# A minibinder on the helix and strand of a YbjN domain

The binder covers a patch of a YbjN domain-containing protein from Sphingomonas where a helix runs through a short loop into a strand. The patch offers nonpolar side chains, accessible backbone groups, and several lysines and serines.

Target sequence: MSVGSPAQQGRRRNGGGTMRFFIHCLAIALGLASAGAASAQDKMLDLSKPSNVASALMAAGYKAVLKQNSRNEPYILSSSNGTDFTIEFYGCKGQSDCGSYQFTSWYKPDPLFTVAFANEWNVAKRFLKVAIDKDGNLNEYMDFTAVGTISQQNFADIVDWYKVMDAELAKFIDGKRPAK

The starting design, a minibinder of 72 residues, meets this surface mainly with its first and fourth helices.

Starting sequence: DDREDLTKEEVIETLFMMLVQEYGGDVVEYDEVEEMVDGALEDDEDALERLKKLFGDNFEIVLDFIKKYLKQ

All structures and outcomes here are computed rather than measured, and binding is predicted from how a model scores each interface. Each trial alters the baseline, the best design up to that point. Changes are always in the binder, and target residues are marked as such.

## The N-terminal loop and the helix faces

Trial 1 combines L6P, D57L and Y69S. L6, in the N-terminal loop, and Y69, in helix 4, both rest against target K63, while loop residue D57 grazes target K43. The variant scores far below the baseline. The binder shifts, and although P6 touches target K63 and V65, neither L57 nor S69 holds a lasting contact. Losing the ring at 69 may contribute, as may a proline that restricts the loop.

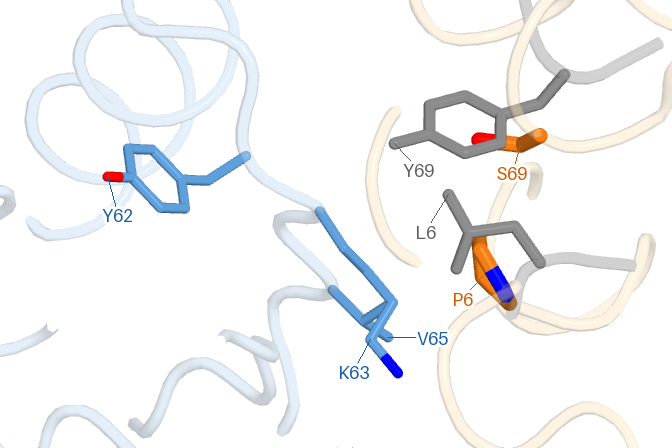
L6P and Y69S near target Y62, K63 and V65, with old side chains in gray, new ones in orange and target residues in blue. In every panel, a dashed line is a polar contact in that particular model; the text follows the consensus of the predictions, so the two can differ.

Trial 2 makes L15K, Q21F and Y69R. In helix 1, L15 brushes target M58 and Q21 hydrogen-bonds to the backbone of target S51; Y69 lies against target K63. This design also scores far below the baseline, and the model cannot place it reliably. Phenylalanine cannot supply the glutamine's hydrogen bond, and two added positive charges may sit poorly on a lysine-bearing surface.

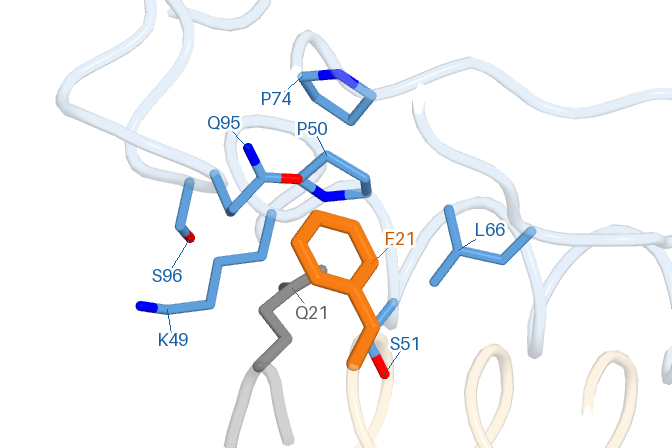
Q21F, overlaid on the baseline pose, near target K49, S51 and S96.

Trial 3 brings together D2N, T14W and M17Y. D2, in the loop, has no stable partner. In helix 1, T14 hydrogen-bonds to the backbone of target A64 and L66 and touches target V65, while M17 leans on target L66 and Q68. The score falls far below the baseline's, with no dependable pose. Tryptophan may be too bulky so near the strand, though its effect is not isolated.

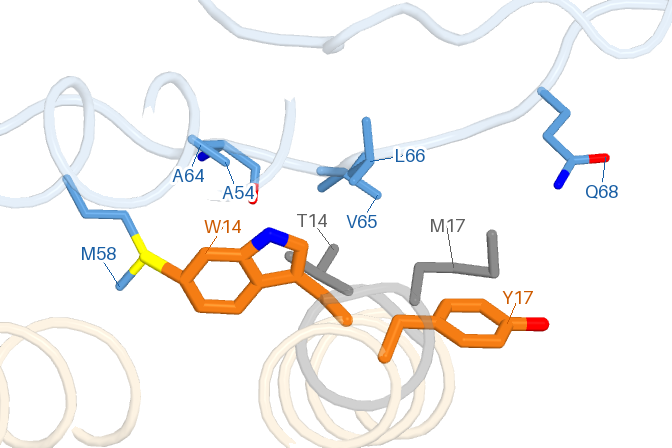
T14W and M17Y beside target A64, V65, L66 and Q68.

Trial 4 carries E13N, L15E and Y69R. From helix 1, E13 and L15 only skim target K67 and M58 respectively, whereas Y69 packs against target K63. The result scores far below the baseline, and its placement is again uncertain. As in trial 2, a charge at 15 accompanies arginine at 69, and either could be costly.

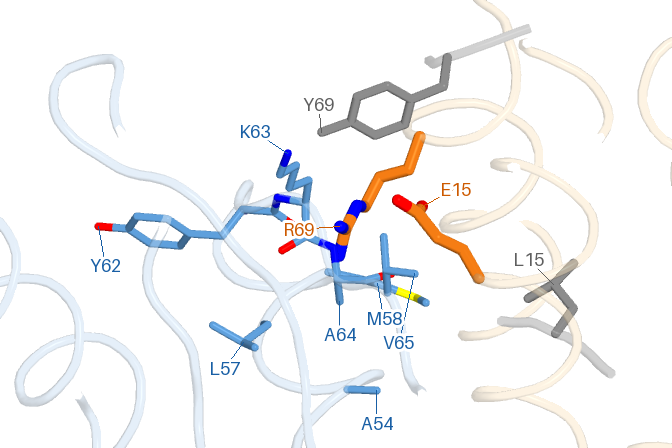
Y69R and L15E, overlaid on the baseline pose, with target M58, Y62 and K63.

## Helix 4 against the target helix

Trial 5 tests N58L alone, replacing a helix 4 asparagine that hydrogen-bonds to target K43. It scores below the baseline. L58 settles against target S55 instead, and binder E10 picks up target V65. The new packing apparently does not repay the lost hydrogen bond.

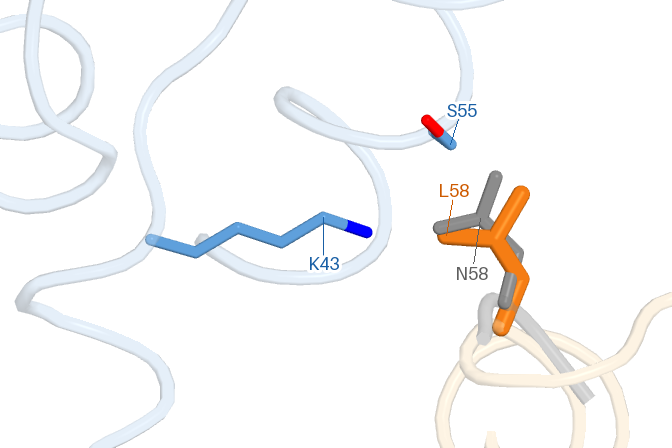
N58L with target K43 and S55.

Trial 6 joins D5K, I61T and Y69S. Loop residue D5 grazes target K63, Y69 rests on that same lysine, and I61, in helix 4, covers target M58 and A59. The combination scores below the baseline. T61 keeps both partners, but K5 and S69 have no persistent ones. Elsewhere in the binder, R3 reaches target G61 and the backbone of target M58, K68 loses its hydrogen bond to the backbone of target G61, and E4 approaches the like-charged target D84. The losses and the repulsion plausibly outweigh what R3 gains.

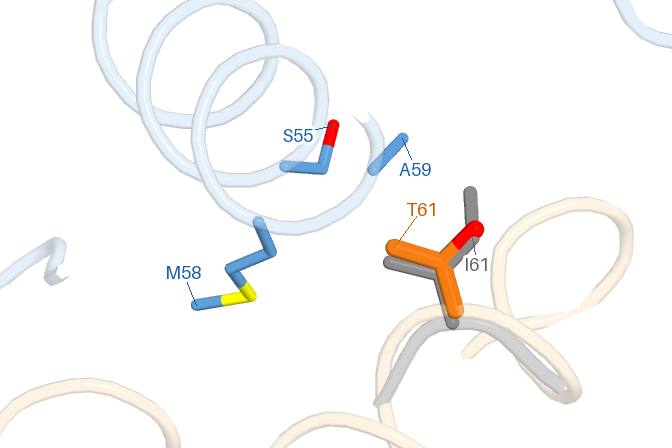
I61T near target S55, M58 and A59.

## Along the target strand

Trial 7 makes the single change T14Y, at the threonine bonded to the backbone of target A64 and L66. Its score lands far below the baseline's, and no reliable pose emerges. Tyrosine also has a hydroxyl, but at the end of a large ring, probably too far out to serve the same backbone groups.

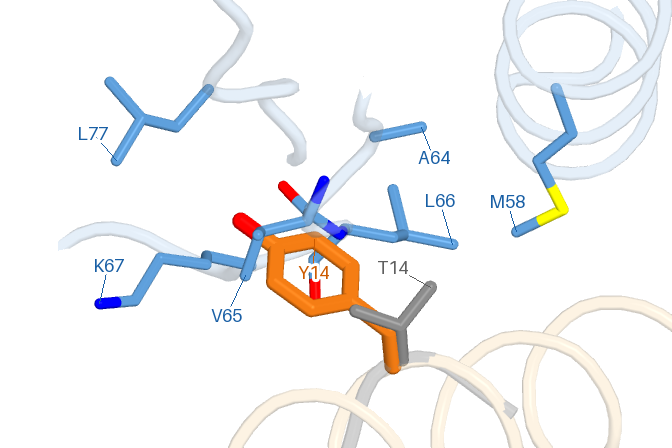
T14Y, overlaid on the baseline pose, beside target A64, V65 and L66.

Trial 8 combines L6V, M17L and Y69F. L6 and Y69 both contact target K63, and M17 lies on target L66 and Q68. The variant scores above the baseline and replaces it, so all three changes carry forward. Each position keeps its partners and adds one: V6 gains target V65, L17 target K67, and F69 target Y62. Binder E10, T14 and F65 also gain packing against target V65, L66 and K63 respectively. These modest nonpolar substitutions seem to let the surfaces fit more closely, although none can be credited alone.

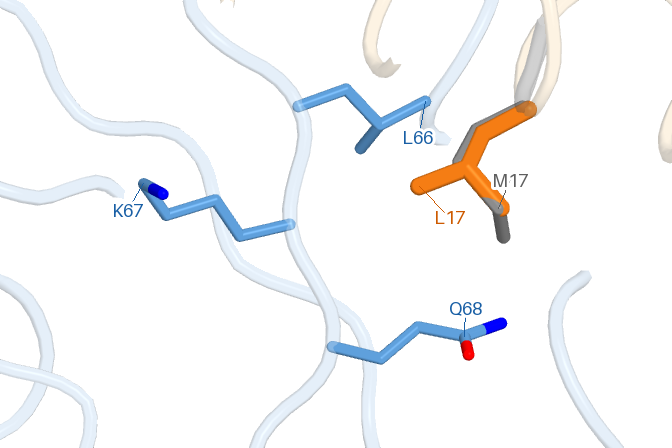
M17L with target L66, K67 and Q68, the earlier binder overlaid on the new pose.

Trial 9 makes E4D, E10D and M18I. Loop residue E4 touches target S79; in helix 1, E10 touches target V65 and M18 spreads over target S51, S55 and M58. The design scores far below the new baseline. D10 keeps its partner and adds a salt bridge to target K67, but D4 disengages and I18 misses target S55. Binder L17 also loses target K67 and Q68, and Q21 its bond to the backbone of target S51. One possibility is that isoleucine, branched close to the backbone, unseats this stretch of helix.

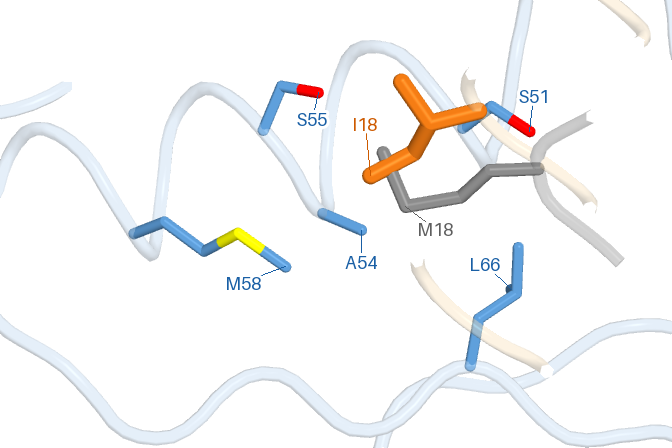
M18I among target S51, S55 and M58.

Trial 10 introduces E4K, L17S and N58D. Beforehand, E4 meets target S79, L17 spans target L66, K67 and Q68, and N58 hydrogen-bonds to target K43. Together the changes score far below the baseline. D58 forms a salt bridge with target K43 and binder Q21 adds a hydrogen bond to target S51, yet K4 only brushes target K63 and D84, and S17 retains just target L66. The polar gains probably cannot make up for thinner packing along the strand and at the loop.

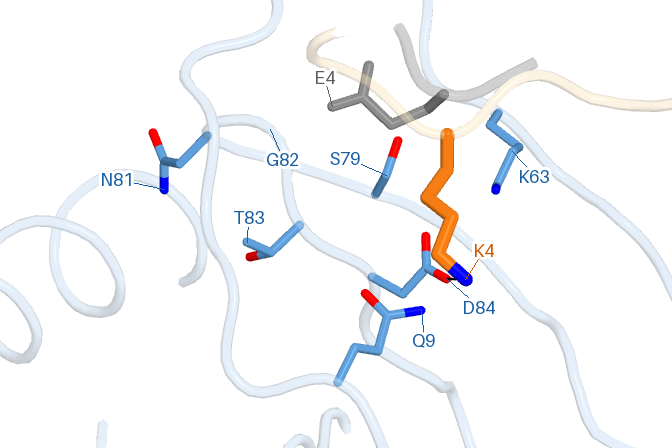
E4K near target K63, S79 and D84.

Trial 11 groups E4D, T14I and F65H. E4 touches target S79, T14 packs against target V65 and L66 while bonding to the latter's backbone, and F65, in helix 4, covers target M58, K63 and A64. The variant scores far below the baseline and cannot be positioned with confidence. Isoleucine removes a hydroxyl and histidine makes a nonpolar contact more polar, so either may be responsible.

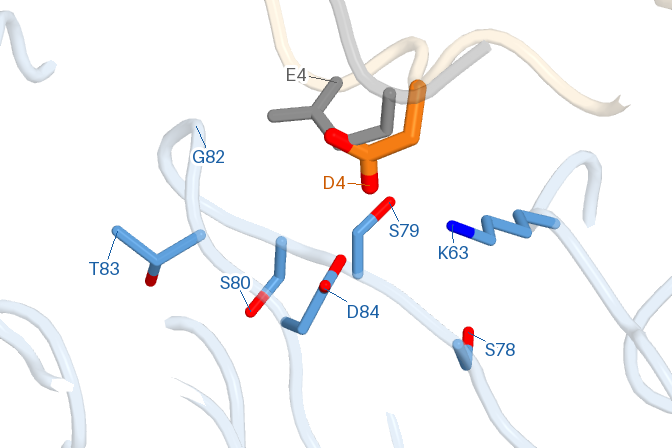
E4D, overlaid on the baseline pose, near target K63, S79 and D84.

Trial 12 alters helix 1 with T14A, L17I and M18Q. T14 and L17 line the target strand from V65 to Q68, and M18 faces target S51, S55 and M58. Here too the score is far below the baseline's, without a trustworthy pose. Removing a hydroxyl while reshaping one nonpolar neighbour and making another polar likely disturbs too much of this face.

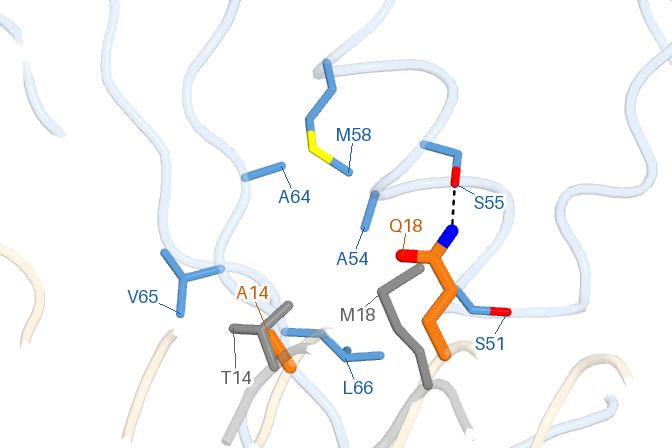
M18Q and T14A with target S51, S55, M58, V65 and L66.

Trial 13 tests T14V alone, at the residue that touches target V65 and bonds to the backbone of target L66. It scores far below the baseline, and the model finds no convincing placement. Valine has nearly the shape of threonine, with a methyl in place of the hydroxyl. This suggests that the hydrogen bond itself matters, which fits every replacement tried here: none offers a hydroxyl at the same short reach.

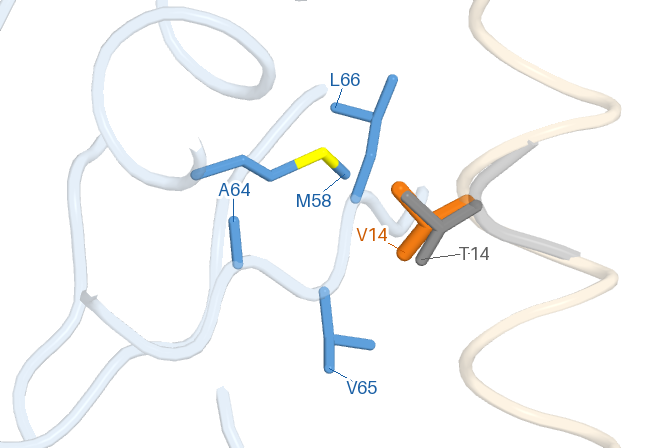
T14V, overlaid on the baseline pose, beside target A64, V65 and L66.

## Around target M58 and S51

Trial 14 makes L15F, at a helix 1 leucine that only grazes target M58. The change scores above the baseline and is kept. F15 touches that methionine just as lightly, so its own contacts do not explain the gain. Elsewhere, binder R3 makes a backbone hydrogen bond with target K63, E13 forms a salt bridge with target K67, and F69 reaches target G61. The ring may act indirectly, by adjusting how the binder's helices sit.

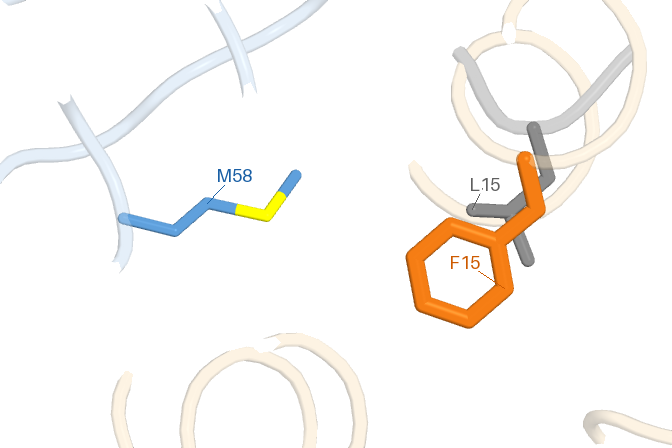
L15F beside target M58.

Trial 15 combines Q21E, R50E and K53E. Q21 sits among target K49, S51 and S96, bonded to the backbone of target S51, while R50 and K53, in helix 3, make no sustained contact. Scoring above the baseline, this variant takes its place. The pose shifts, and E21 keeps the old contacts while adding hydrogen bonds to target S51 and S96; E50 and E53 remain unengaged. A carboxylate suits serine hydroxyls and a nearby lysine, but the binder's more negative overall charge may also help, so the credit cannot be assigned.

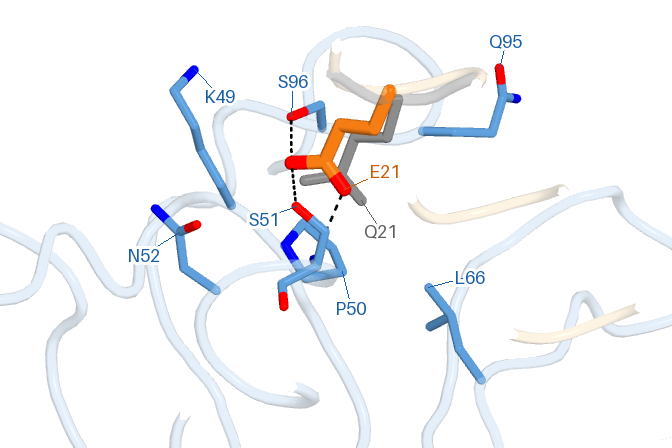
Q21E among target K49, S51 and S96.

Trial 16 makes E4Y, I61F and F65T. E4 now hydrogen-bonds to target S79, I61 rests on target M58 and A59, and F65 covers target M58, K63 and A64. The design scores far below the baseline. In a shifted pose, Y4 has no steady partner, F61 trades target A59 for S55, and T65 scarcely reaches target M58. Binder R3 loses target T83 and its salt bridge to target D84, and M18 loses target S55. Redistributing bulk along helix 4 may tilt the binder, though the loop change could contribute too.

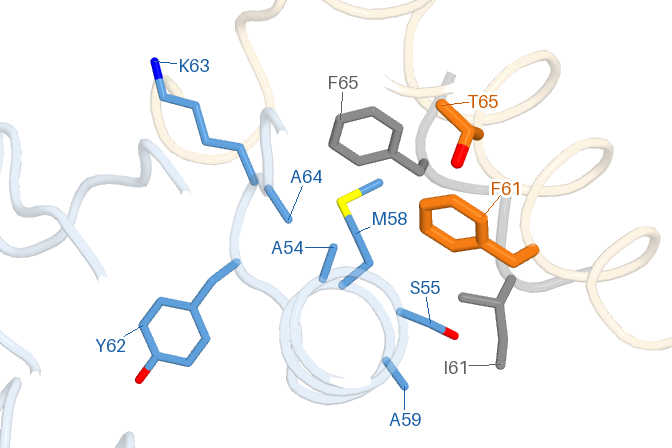
I61F and F65T near target S55, M58, A59 and K63.

## The interface as a whole

The best design is that of trial 15, which carries L6V, L15F, M17L, Q21E, R50E, K53E and Y69F. It scores far above the starting design, and its interface is predicted with confidence.

Final sequence: DDREDVTKEEVIETFFLMLVEEYGGDVVEYDEVEEMVDGALEDDEDALEELKELFGDNFEIVLDFIKKFLKQ

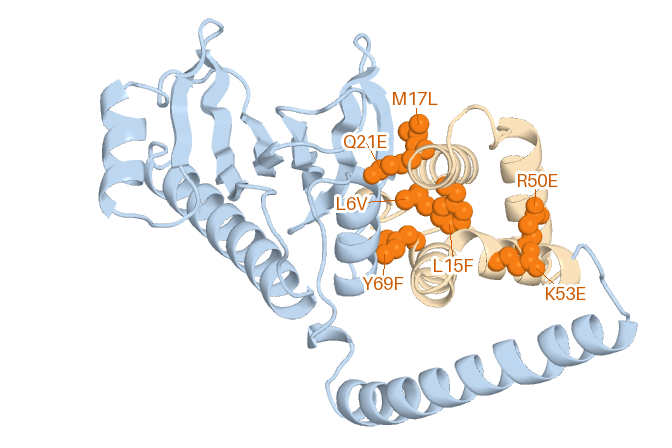
The whole final complex, with the target in pale blue, the binder in pale orange and side chains that differ from the start as orange spheres.

On helix 1, the predictions favor threonine at 14, hydrogen-bonded to the backbone of target L66, with nonpolar L17 along the target strand and M18 against target S51 and S55. Glutamates flank this group, E13 pairing with target K67 and E21 bonding to target S51 and S96. Phenylalanine is preferred to leucine at 15, despite little direct contact.

On helix 4, they favor a hydrogen-bond acceptor at 58 for target K43, isoleucine at 61 over target M58 and A59, and aromatic rings at 65 and 69 around target K63, with K68 bonded to the backbone of target G61. In the binder's loop, R3 pairs with target D84, E4 bonds to target S79, and a compact V6 covers target K63 and V65.

The clearest things to avoid for predicted binding are losing the threonine at 14 and putting leucine in place of the polar residue at 58. Evidence from combined changes, which is less certain, also argues against charges at 15, small or polar replacements at 17, 65 and 69, isoleucine or glutamine at 18, and gaining a salt bridge at the expense of existing packing.